# Designing a minibinder for bacterial small ribosomal subunit protein bS20

Target sequence: MANAKSGKKKLGRGRHASTIKRERQNKKRRAINRHNVSTMRTAVKKVRVNLSDETLKEVLPLLAKCVQKGIIHKNKAARLKSRLTKAVNKAK

Starting binder: SDSNLLAEFYSKFIKYMEAKPNDPSFLEMPEIKNIVKRMSDSQKQVFVDEILDEPEEFGILGKFAAEYVKKRIGQ

Predicted complex (target, then binder):
């Protein structure tokens, strides 16, 4: 007889409420981080395919957000900002 | 204008990499060779520095493109 009929976690021991809350919060945090990375990477790509002040201006706050969230290290964000800025200025 | 060769090369490189990420033929295309030939040494250096600062983002094609362009600085 398959446990799918119970629809509950009767086979396992009950989960502590703090563990369930932590797992739910971790799933939410991972989804938010995934979105922030995707948004940042899209903006970086836009700069690279269209080297302009307009696209560069869009990427800078997204880099700062990713640093704040711990997604990228501040040194990586600074290097990326510096490289993109130099590329934009050289394309003018 | 002619001063925008870095922008043209960068755009073509990124678009090609997205479409054919493992295809080295990019650097054999006459159009691409011509753009690189016309880029200034400083434009070449800007491209090379960007690619080599993030090698994981550009993979093997980026490494080959950076080497191709770097070899032509000062030519």
């Amino acid at each position: 007889m398959a446990n799918a009929k119970s629809g509950k976690k009767k086979l396992g021991r009950g989960r502590h409420a703090s563990t369930i809350k932590r797992e739910r919060q971790n799933k939410k945090r991972r989804a938010i981080n995934r979105h922030n990375v995707s948004t940042m990477r899209t903006a970086v790509k836009k700069v690279r395919v269209n080297l302009s002040d307009e696209t560069l201006k869009e990427v800078l706050p997204l880099l700062a957000k990713c640093v704040q969230k711990g997604i990228i290290h501040k040194n990586k964000a600074a290097r990326l900002k510096s490289r993109l800025t130099k590329a934009v200025n050289k394309a003018k | 204008s002619d001063s925008n060769l870095l922008a043209e090369f960068y755009s073509k490189f990124i678009k090609y990499m997205e479409a054919k990420p493992n295809d080295p033929s990019f650097l054999e295309m006459p159009e691409i060779k011509n753009i690189v030939k016309r880029m200034s040494d400083s434009q070449k250096q800007v491209f090379v520095d960007e690619i080599l600062d993030e090698p994981e983002e550009f993979g093997i094609l980026g490494k080959f493109a950076a080497e191709y362009v770097k070899k032509r600085i000062g030519q």

All structures here are computed, and each mutation's effect is inferred from a prediction rather than measured.

## The loop after helix 4 and the N-terminus

Does mutating glutamate 57 to lysine make a poorer binder than the starting design? Glu57 lies in the loop after the binder's helix 4 and forms a salt bridge with the target's Arg41. Yes, the variant is predicted to bind far more poorly, and it has no reliable placement on the target. Reversing the charge removes the partner for Arg41, and probably adds repulsion as well. Glu57 stays.

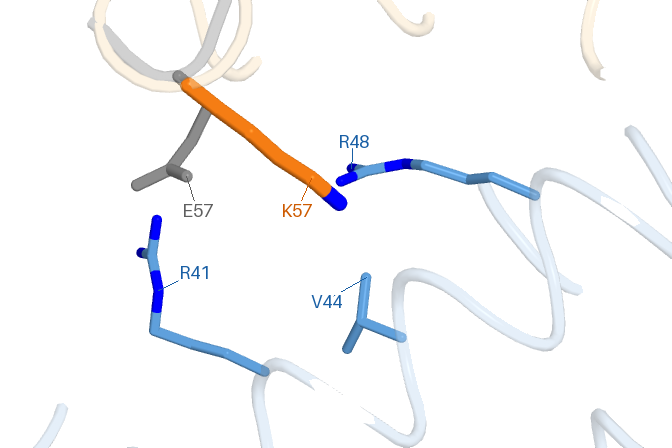
Glutamate 57 to lysine near the target's Arg41, Val44 and Arg48, with the old side chain in gray, the new one in orange and target residues in blue. These views use one predicted model apiece and draw its polar contacts as dashes; only those that persist from model to model count as bonds in the text.

What is the effect of serine 3 to alanine? Ser3, in the loop at the binder's N-terminus, only grazes the target's Lys90, Ala91 and Lys92. The effect is neutral: predicted binding is essentially unaltered. Ala3 makes no lasting contact, which suggests that the serine hydroxyl has little to do here. The starting design remains the best design so far.

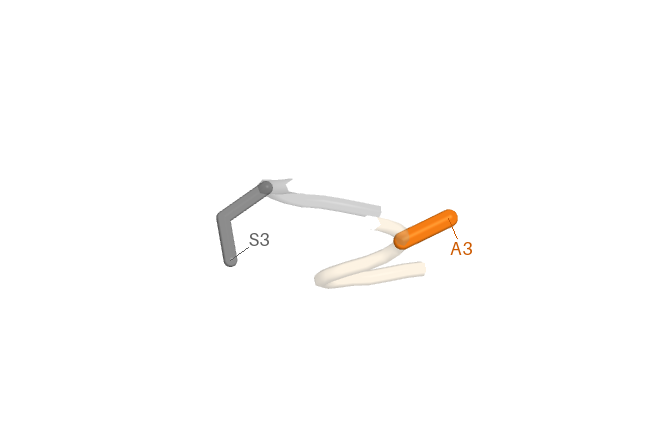
Serine 3 to alanine, with no target residue close enough to be drawn.

## Helix 1 opposite Arg48, Val49 and Leu51

Is binding lost on changing tyrosine 10 to glutamine? Tyr10, in the binder's helix 1, rests against the target's Arg48 and Leu51. Yes, predicted binding declines, and how the variant would sit on the target is uncertain. An aromatic ring offers a broad, flat surface to an arginine side chain, and a slender, polar glutamine is probably a poor substitute. The mutation is dropped.

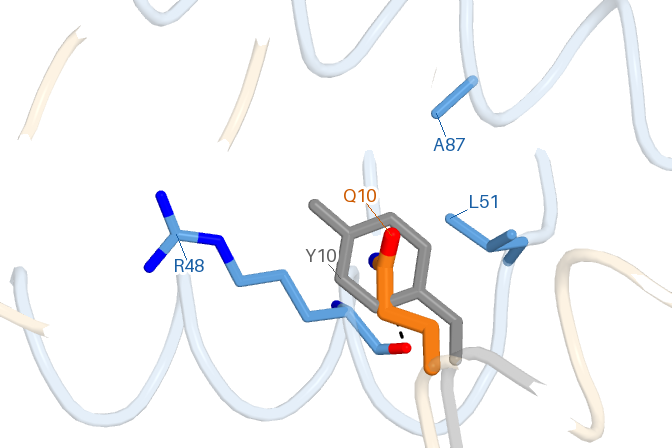
Tyrosine 10 to glutamine, with the target's Arg48, Leu51 and Ala87.

Does tyrosine 10 to tryptophan give a poorer binder than the best design so far? This replaces the same ring that lies against the target's Arg48 and Leu51. No, it is predicted to be a better binder, and Trp10 is carried forward.

Trp10 packs against Arg48 but not Leu51, and the surrounding contacts shift. The binder's Ala7 now reaches the target's Val49, Glu50 packs against Arg83, and Ile14 trades Arg48 and Val49 for Lys45, while Leu6 leaves Lys90. Tryptophan's large ring system suits a positively charged neighbour such as arginine. Taken with the glutamine result, this suggests that aromatic surface matters at position 10, though the shifted contacts may share in the gain.

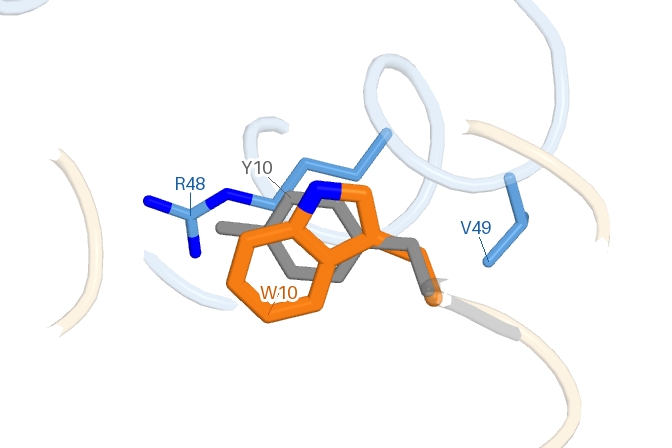
Tyrosine 10 to tryptophan, with the target's Arg48 and Val49.

How does alanine 7 to isoleucine affect binding? Ala7 sits in helix 1 with its methyl group against the target's Val49 and Leu51. The effect is strongly unfavourable: predicted binding suffers greatly. Ile7 touches those same residues, but the binder's Ser11 loses Val49, and Asp53 gains packing against the target's Arg83. These modest changes do not account for so large a drop. One possibility is that the branched side chain crowds a spot sized for alanine, even though its hydrophobic chemistry matches its neighbours. Ala7 is kept.

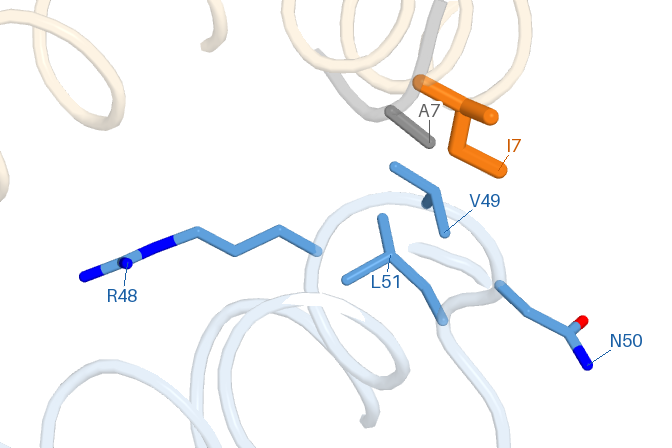
Alanine 7 to isoleucine, with the target's Arg48, Val49, Asn50 and Leu51.

## The loop after helix 4

Is binding lost with phenylalanine 58 to aspartate? In the best design so far, this loop residue only brushes the target's Arg48. Yes, predicted binding falls sharply, and no dependable arrangement of the complex emerges. Losing so light a contact hardly explains the result, especially as an acid might seem to suit arginine. The ring may instead support the binder's own loop, holding its acidic neighbours in position. Phe58 stays.

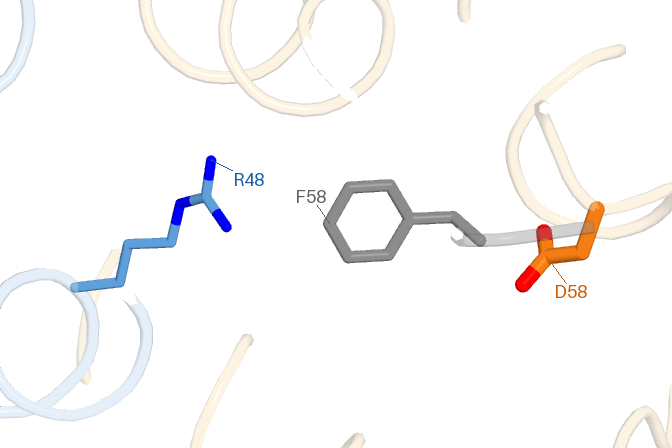
Phenylalanine 58 to aspartate, with the target's Arg48.

Is the glutamate 54 to aspartate variant a poorer binder than the best design so far? Glu54, in the same loop, now lies against the target's Lys76 and forms a salt bridge with it. No, the variant is predicted to bind better, so Asp54 joins Trp10 in the design.

Asp54 keeps both the packing and the salt bridge with Lys76, and also pairs with the target's Arg41. Next door, the binder's Asp53 gains a backbone hydrogen bond to Lys76 and packs against Arg83. The charge is unchanged and the side chain is just one carbon shorter, so the benefit is probably geometric: the carboxylate seems better placed between its basic partners, and the loop may settle closer to the target.

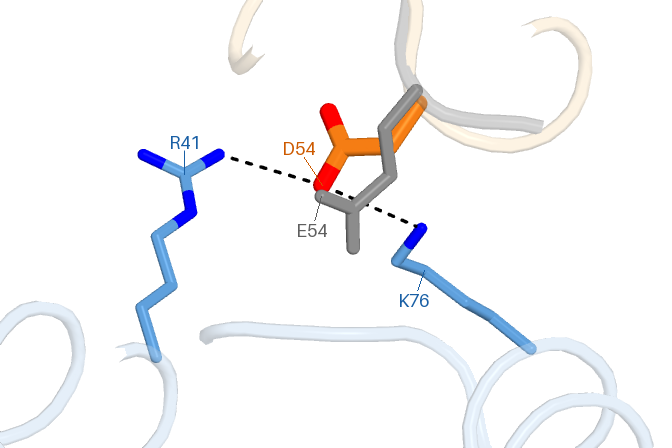
Glutamate 54 to aspartate, with the target's Arg41 and Lys76.

## Helix 1 and the loops on either side

What effect does isoleucine 14 to glutamine have? Ile14, further along helix 1, leans on the target's Lys45. The effect is unfavourable: binding is predicted to suffer. Gln14 still touches Lys45, so the contacts alone do not explain the decline. Much of a lysine side chain is hydrocarbon, and a polar amide probably covers it less well than isoleucine does. The mutation is not kept.

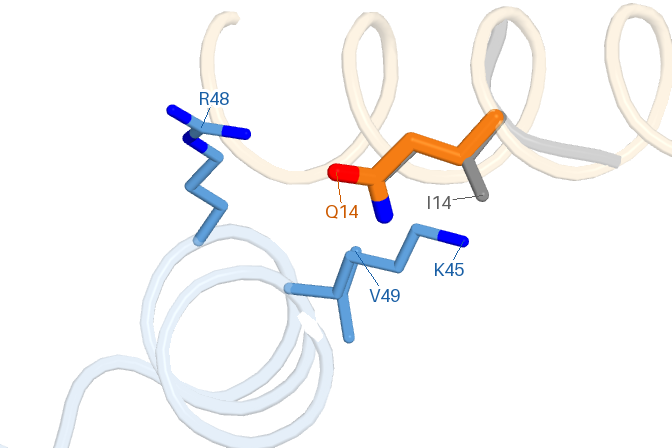
Isoleucine 14 to glutamine, with the target's Lys45, Arg48 and Val49.

Is binding lost if serine 3 to alanine is made in the design that carries Trp10 and Asp54? Here Ser3 makes only glancing contact with the target's Leu51, Lys90 and Ala91. No, predicted binding is preserved. Ala3 settles against Ala91, but a small contact at the end of the chain apparently adds little. Ser3 is retained.

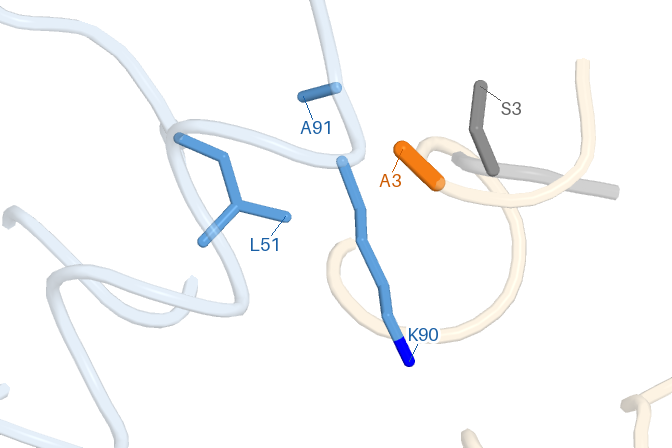
Serine 3 to alanine, with the target's Leu51, Lys90 and Ala91.

Does serine 11 to aspartate make a poorer binder than the best design so far? Ser11, in helix 1, touches the target's Val49. No, the variant is predicted to be about equivalent. Asp11 also touches Val49 and finds no salt bridge. The position probably has enough access to water to tolerate a charge, but extra negative charge brings no evident reward, even against so basic a target. Ser11 stays.

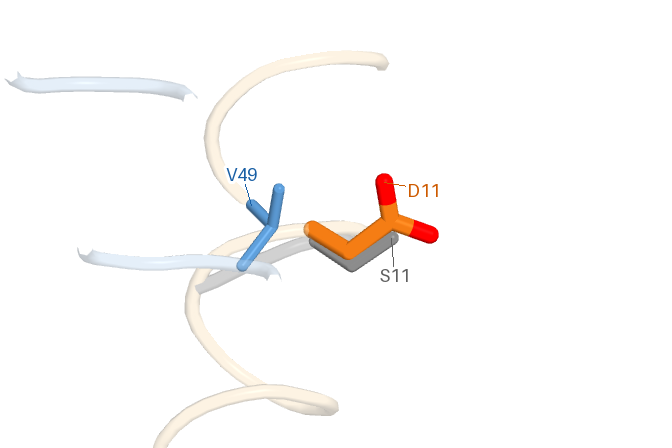
Serine 11 to aspartate, with the target's Val49.

How does binding respond to isoleucine 14 to tyrosine? The isoleucine's packing partner on the target is still Lys45. The effect is favourable: predicted binding improves, and the Tyr14 variant becomes the best design so far.

Tyr14 stretches across Lys45, Arg48 and Val49, and makes a hydrogen bond to Arg48. Its ring can cover valine and the hydrocarbon stems of the basic residues, while its hydroxyl offers a polar partner. That combination probably suits this mixed patch better than the purely nonpolar isoleucine or the ringless glutamine.

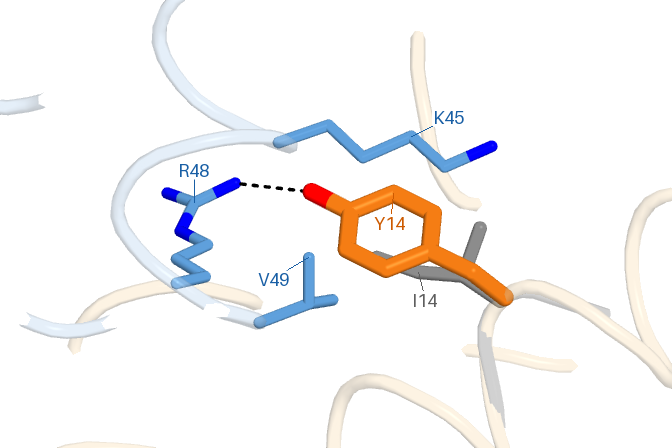
Isoleucine 14 to tyrosine, with the target's Lys45, Arg48 and Val49.

Is binding lost with methionine 29 to lysine? Met29 lies in a binder loop and has no persistent contact with the target. No, binding is expected to be preserved. Lys29 also stays clear of the target, so its positive charge is probably too remote to matter. With nothing gained, Met29 is kept.

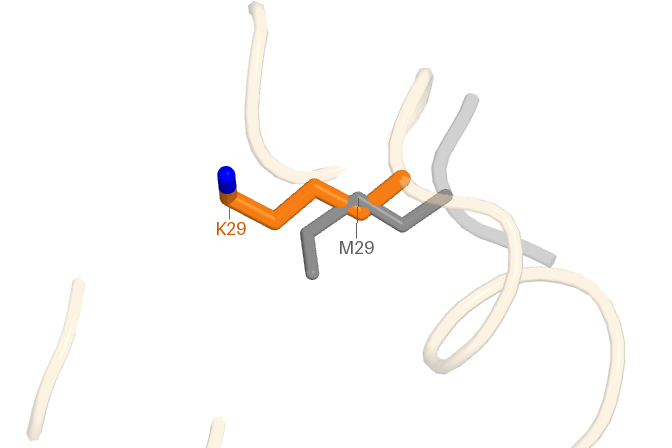
Methionine 29 to lysine, with no target residue near enough to appear.

Does tyrosine 14 to aspartate give a poorer binder than the best design so far? Tyr14 covers the target's Lys45, Arg48 and Val49 and is hydrogen bonded to Arg48. Yes, the variant is predicted to be a far poorer binder. It docks differently, with Asp14 forming a salt bridge to the target's Arg83 instead. A short, charged side chain probably cannot replace the ring's broad packing, and a new salt bridge in another arrangement does not make up the loss. Tyr14 stays.

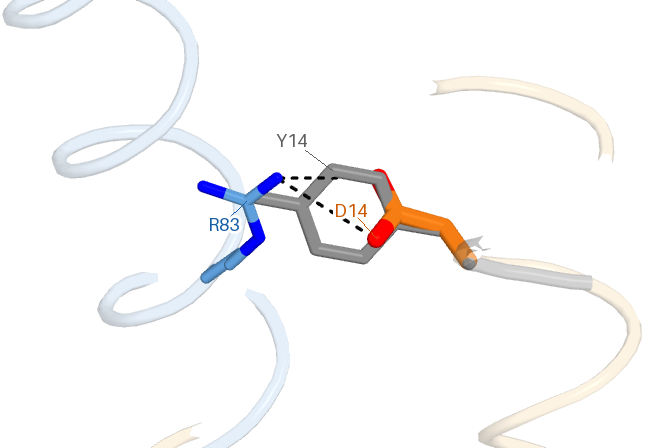
Tyrosine 14 to aspartate, with the target's Arg83.

What does serine 3 to alanine do now that Tyr14 is in place? In this design Ser3 holds no regular contact with the target. The effect is neutral, with predicted binding much as before. Ala3 just skims the target's Leu51, Lys90 and Ala91. The same answer in different backgrounds suggests that this position is peripheral, and the serine remains.

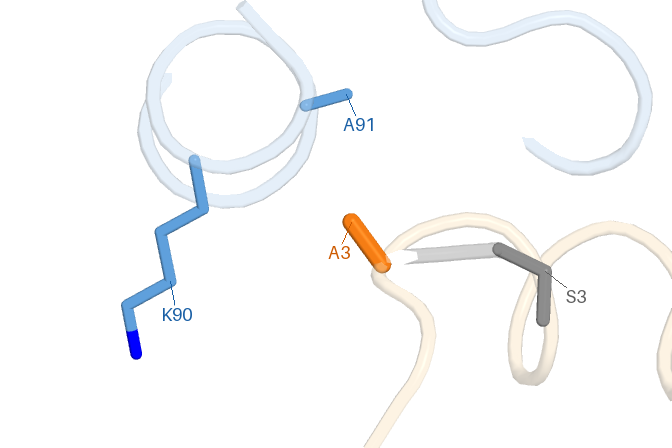
Serine 3 to alanine, with the target's Lys90 and Ala91.

Is binding lost with tyrosine 14 to asparagine? The mutation removes the side chain that spans the target's Lys45, Arg48 and Val49 and hydrogen bonds to Arg48. Yes, binding is predicted to decline. Asn14 reaches only Lys45, and the binder's Glu18 loses its salt bridge to that lysine. Asparagine can form hydrogen bonds, but like glutamine and aspartate it offers little nonpolar surface, which this position appears to need. Tyr14 is retained.

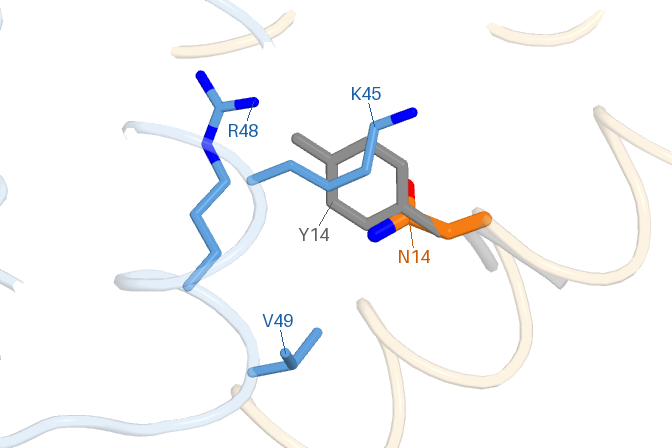
Tyrosine 14 to asparagine, with the target's Lys45, Arg48 and Val49.

## Opposite Arg41 and Val49

Is the glutamate 57 to methionine variant a poorer binder than the best design so far? Glu57, in the loop after helix 4, both packs against the target's Arg41 and forms a salt bridge with it. Yes, the variant is predicted to bind far more poorly, and Glu57 is kept.

Met57 merely grazes the target's Arg48. The binder's Glu56 takes over the contacts with Arg41, but Asp54 loses its salt bridge to Lys76 and Glu50 no longer packs against Arg48. Since neutral methionine and positive lysine both fare badly, repulsion cannot be the whole explanation. The acid at position 57 itself seems important, perhaps because it keeps the loop aligned with its partners.

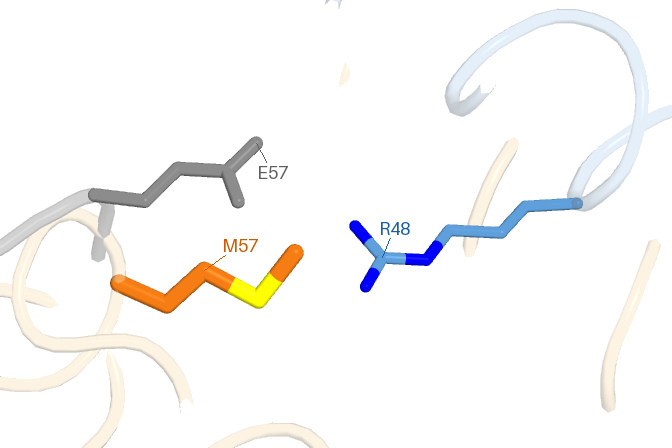
Glutamate 57 to methionine, with the target's Arg48.

What is the effect of serine 11 to alanine? Ser11 still sits in helix 1 against the target's Val49. The effect is neutral: predicted binding is about the same. Ala11 preserves the contact, so the hydroxyl appears dispensable, in keeping with the tolerance for aspartate here. The mutation is not carried forward.

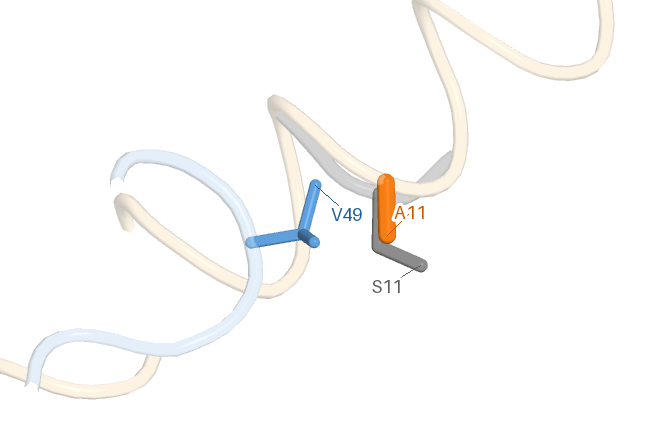
Serine 11 to alanine, with the target's Val49.

## The whole interface

The best design overall combines tyrosine 10 to tryptophan, isoleucine 14 to tyrosine and glutamate 54 to aspartate. It is predicted to bind far better than the starting design, and its interface is modelled with confidence.

Final binder: SDSNLLAEFWSKFYKYMEAKPNDPSFLEMPEIKNIVKRMSDSQKQVFVDEILDDPEEFGILGKFAAEYVKKRIGQ

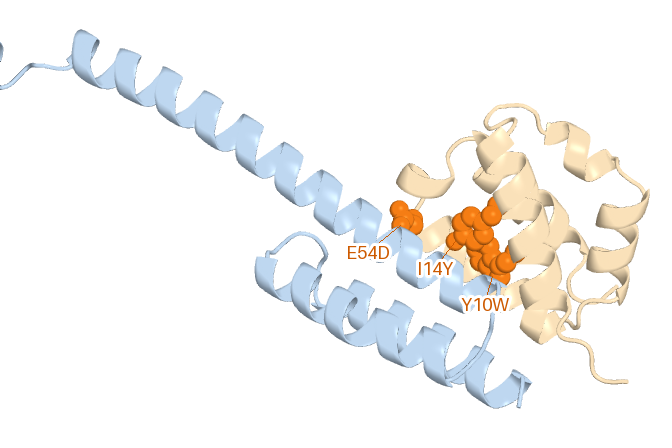
The final complex, with the target in pale blue, the binder in pale orange and the side chains that differ from the start as orange spheres.

Against the target's Lys45, Arg48 and Val49, the predictions favor aromatic side chains on the binder's helix 1: tryptophan at position 10 to pack against Arg48, and tyrosine at 14 to span the patch and add a hydrogen bond. Beside them, small alanine is preferred to isoleucine at position 7, facing Val49 and Leu51.

Against the target's Arg41 and Lys76, they favor precisely placed acids, with aspartate at binder position 54 and glutamate at 57. The modelled interface also pairs the binder's Glu18 with Lys45, Glu50 with Arg48 and Arg83, and Asp53 with Arg79 and Arg83, while Ser42 hydrogen bonds to Lys90. These binder positions are not mutated here, so their individual worth is unknown.

Binder positions 3, 11 and 29 tolerate the substitutions tried. The predictions argue against ringless polar residues at 10 and 14, added bulk at 7, removing the acid at 57, and exchanging Phe58 for an acid, however basic the nearby target surface is.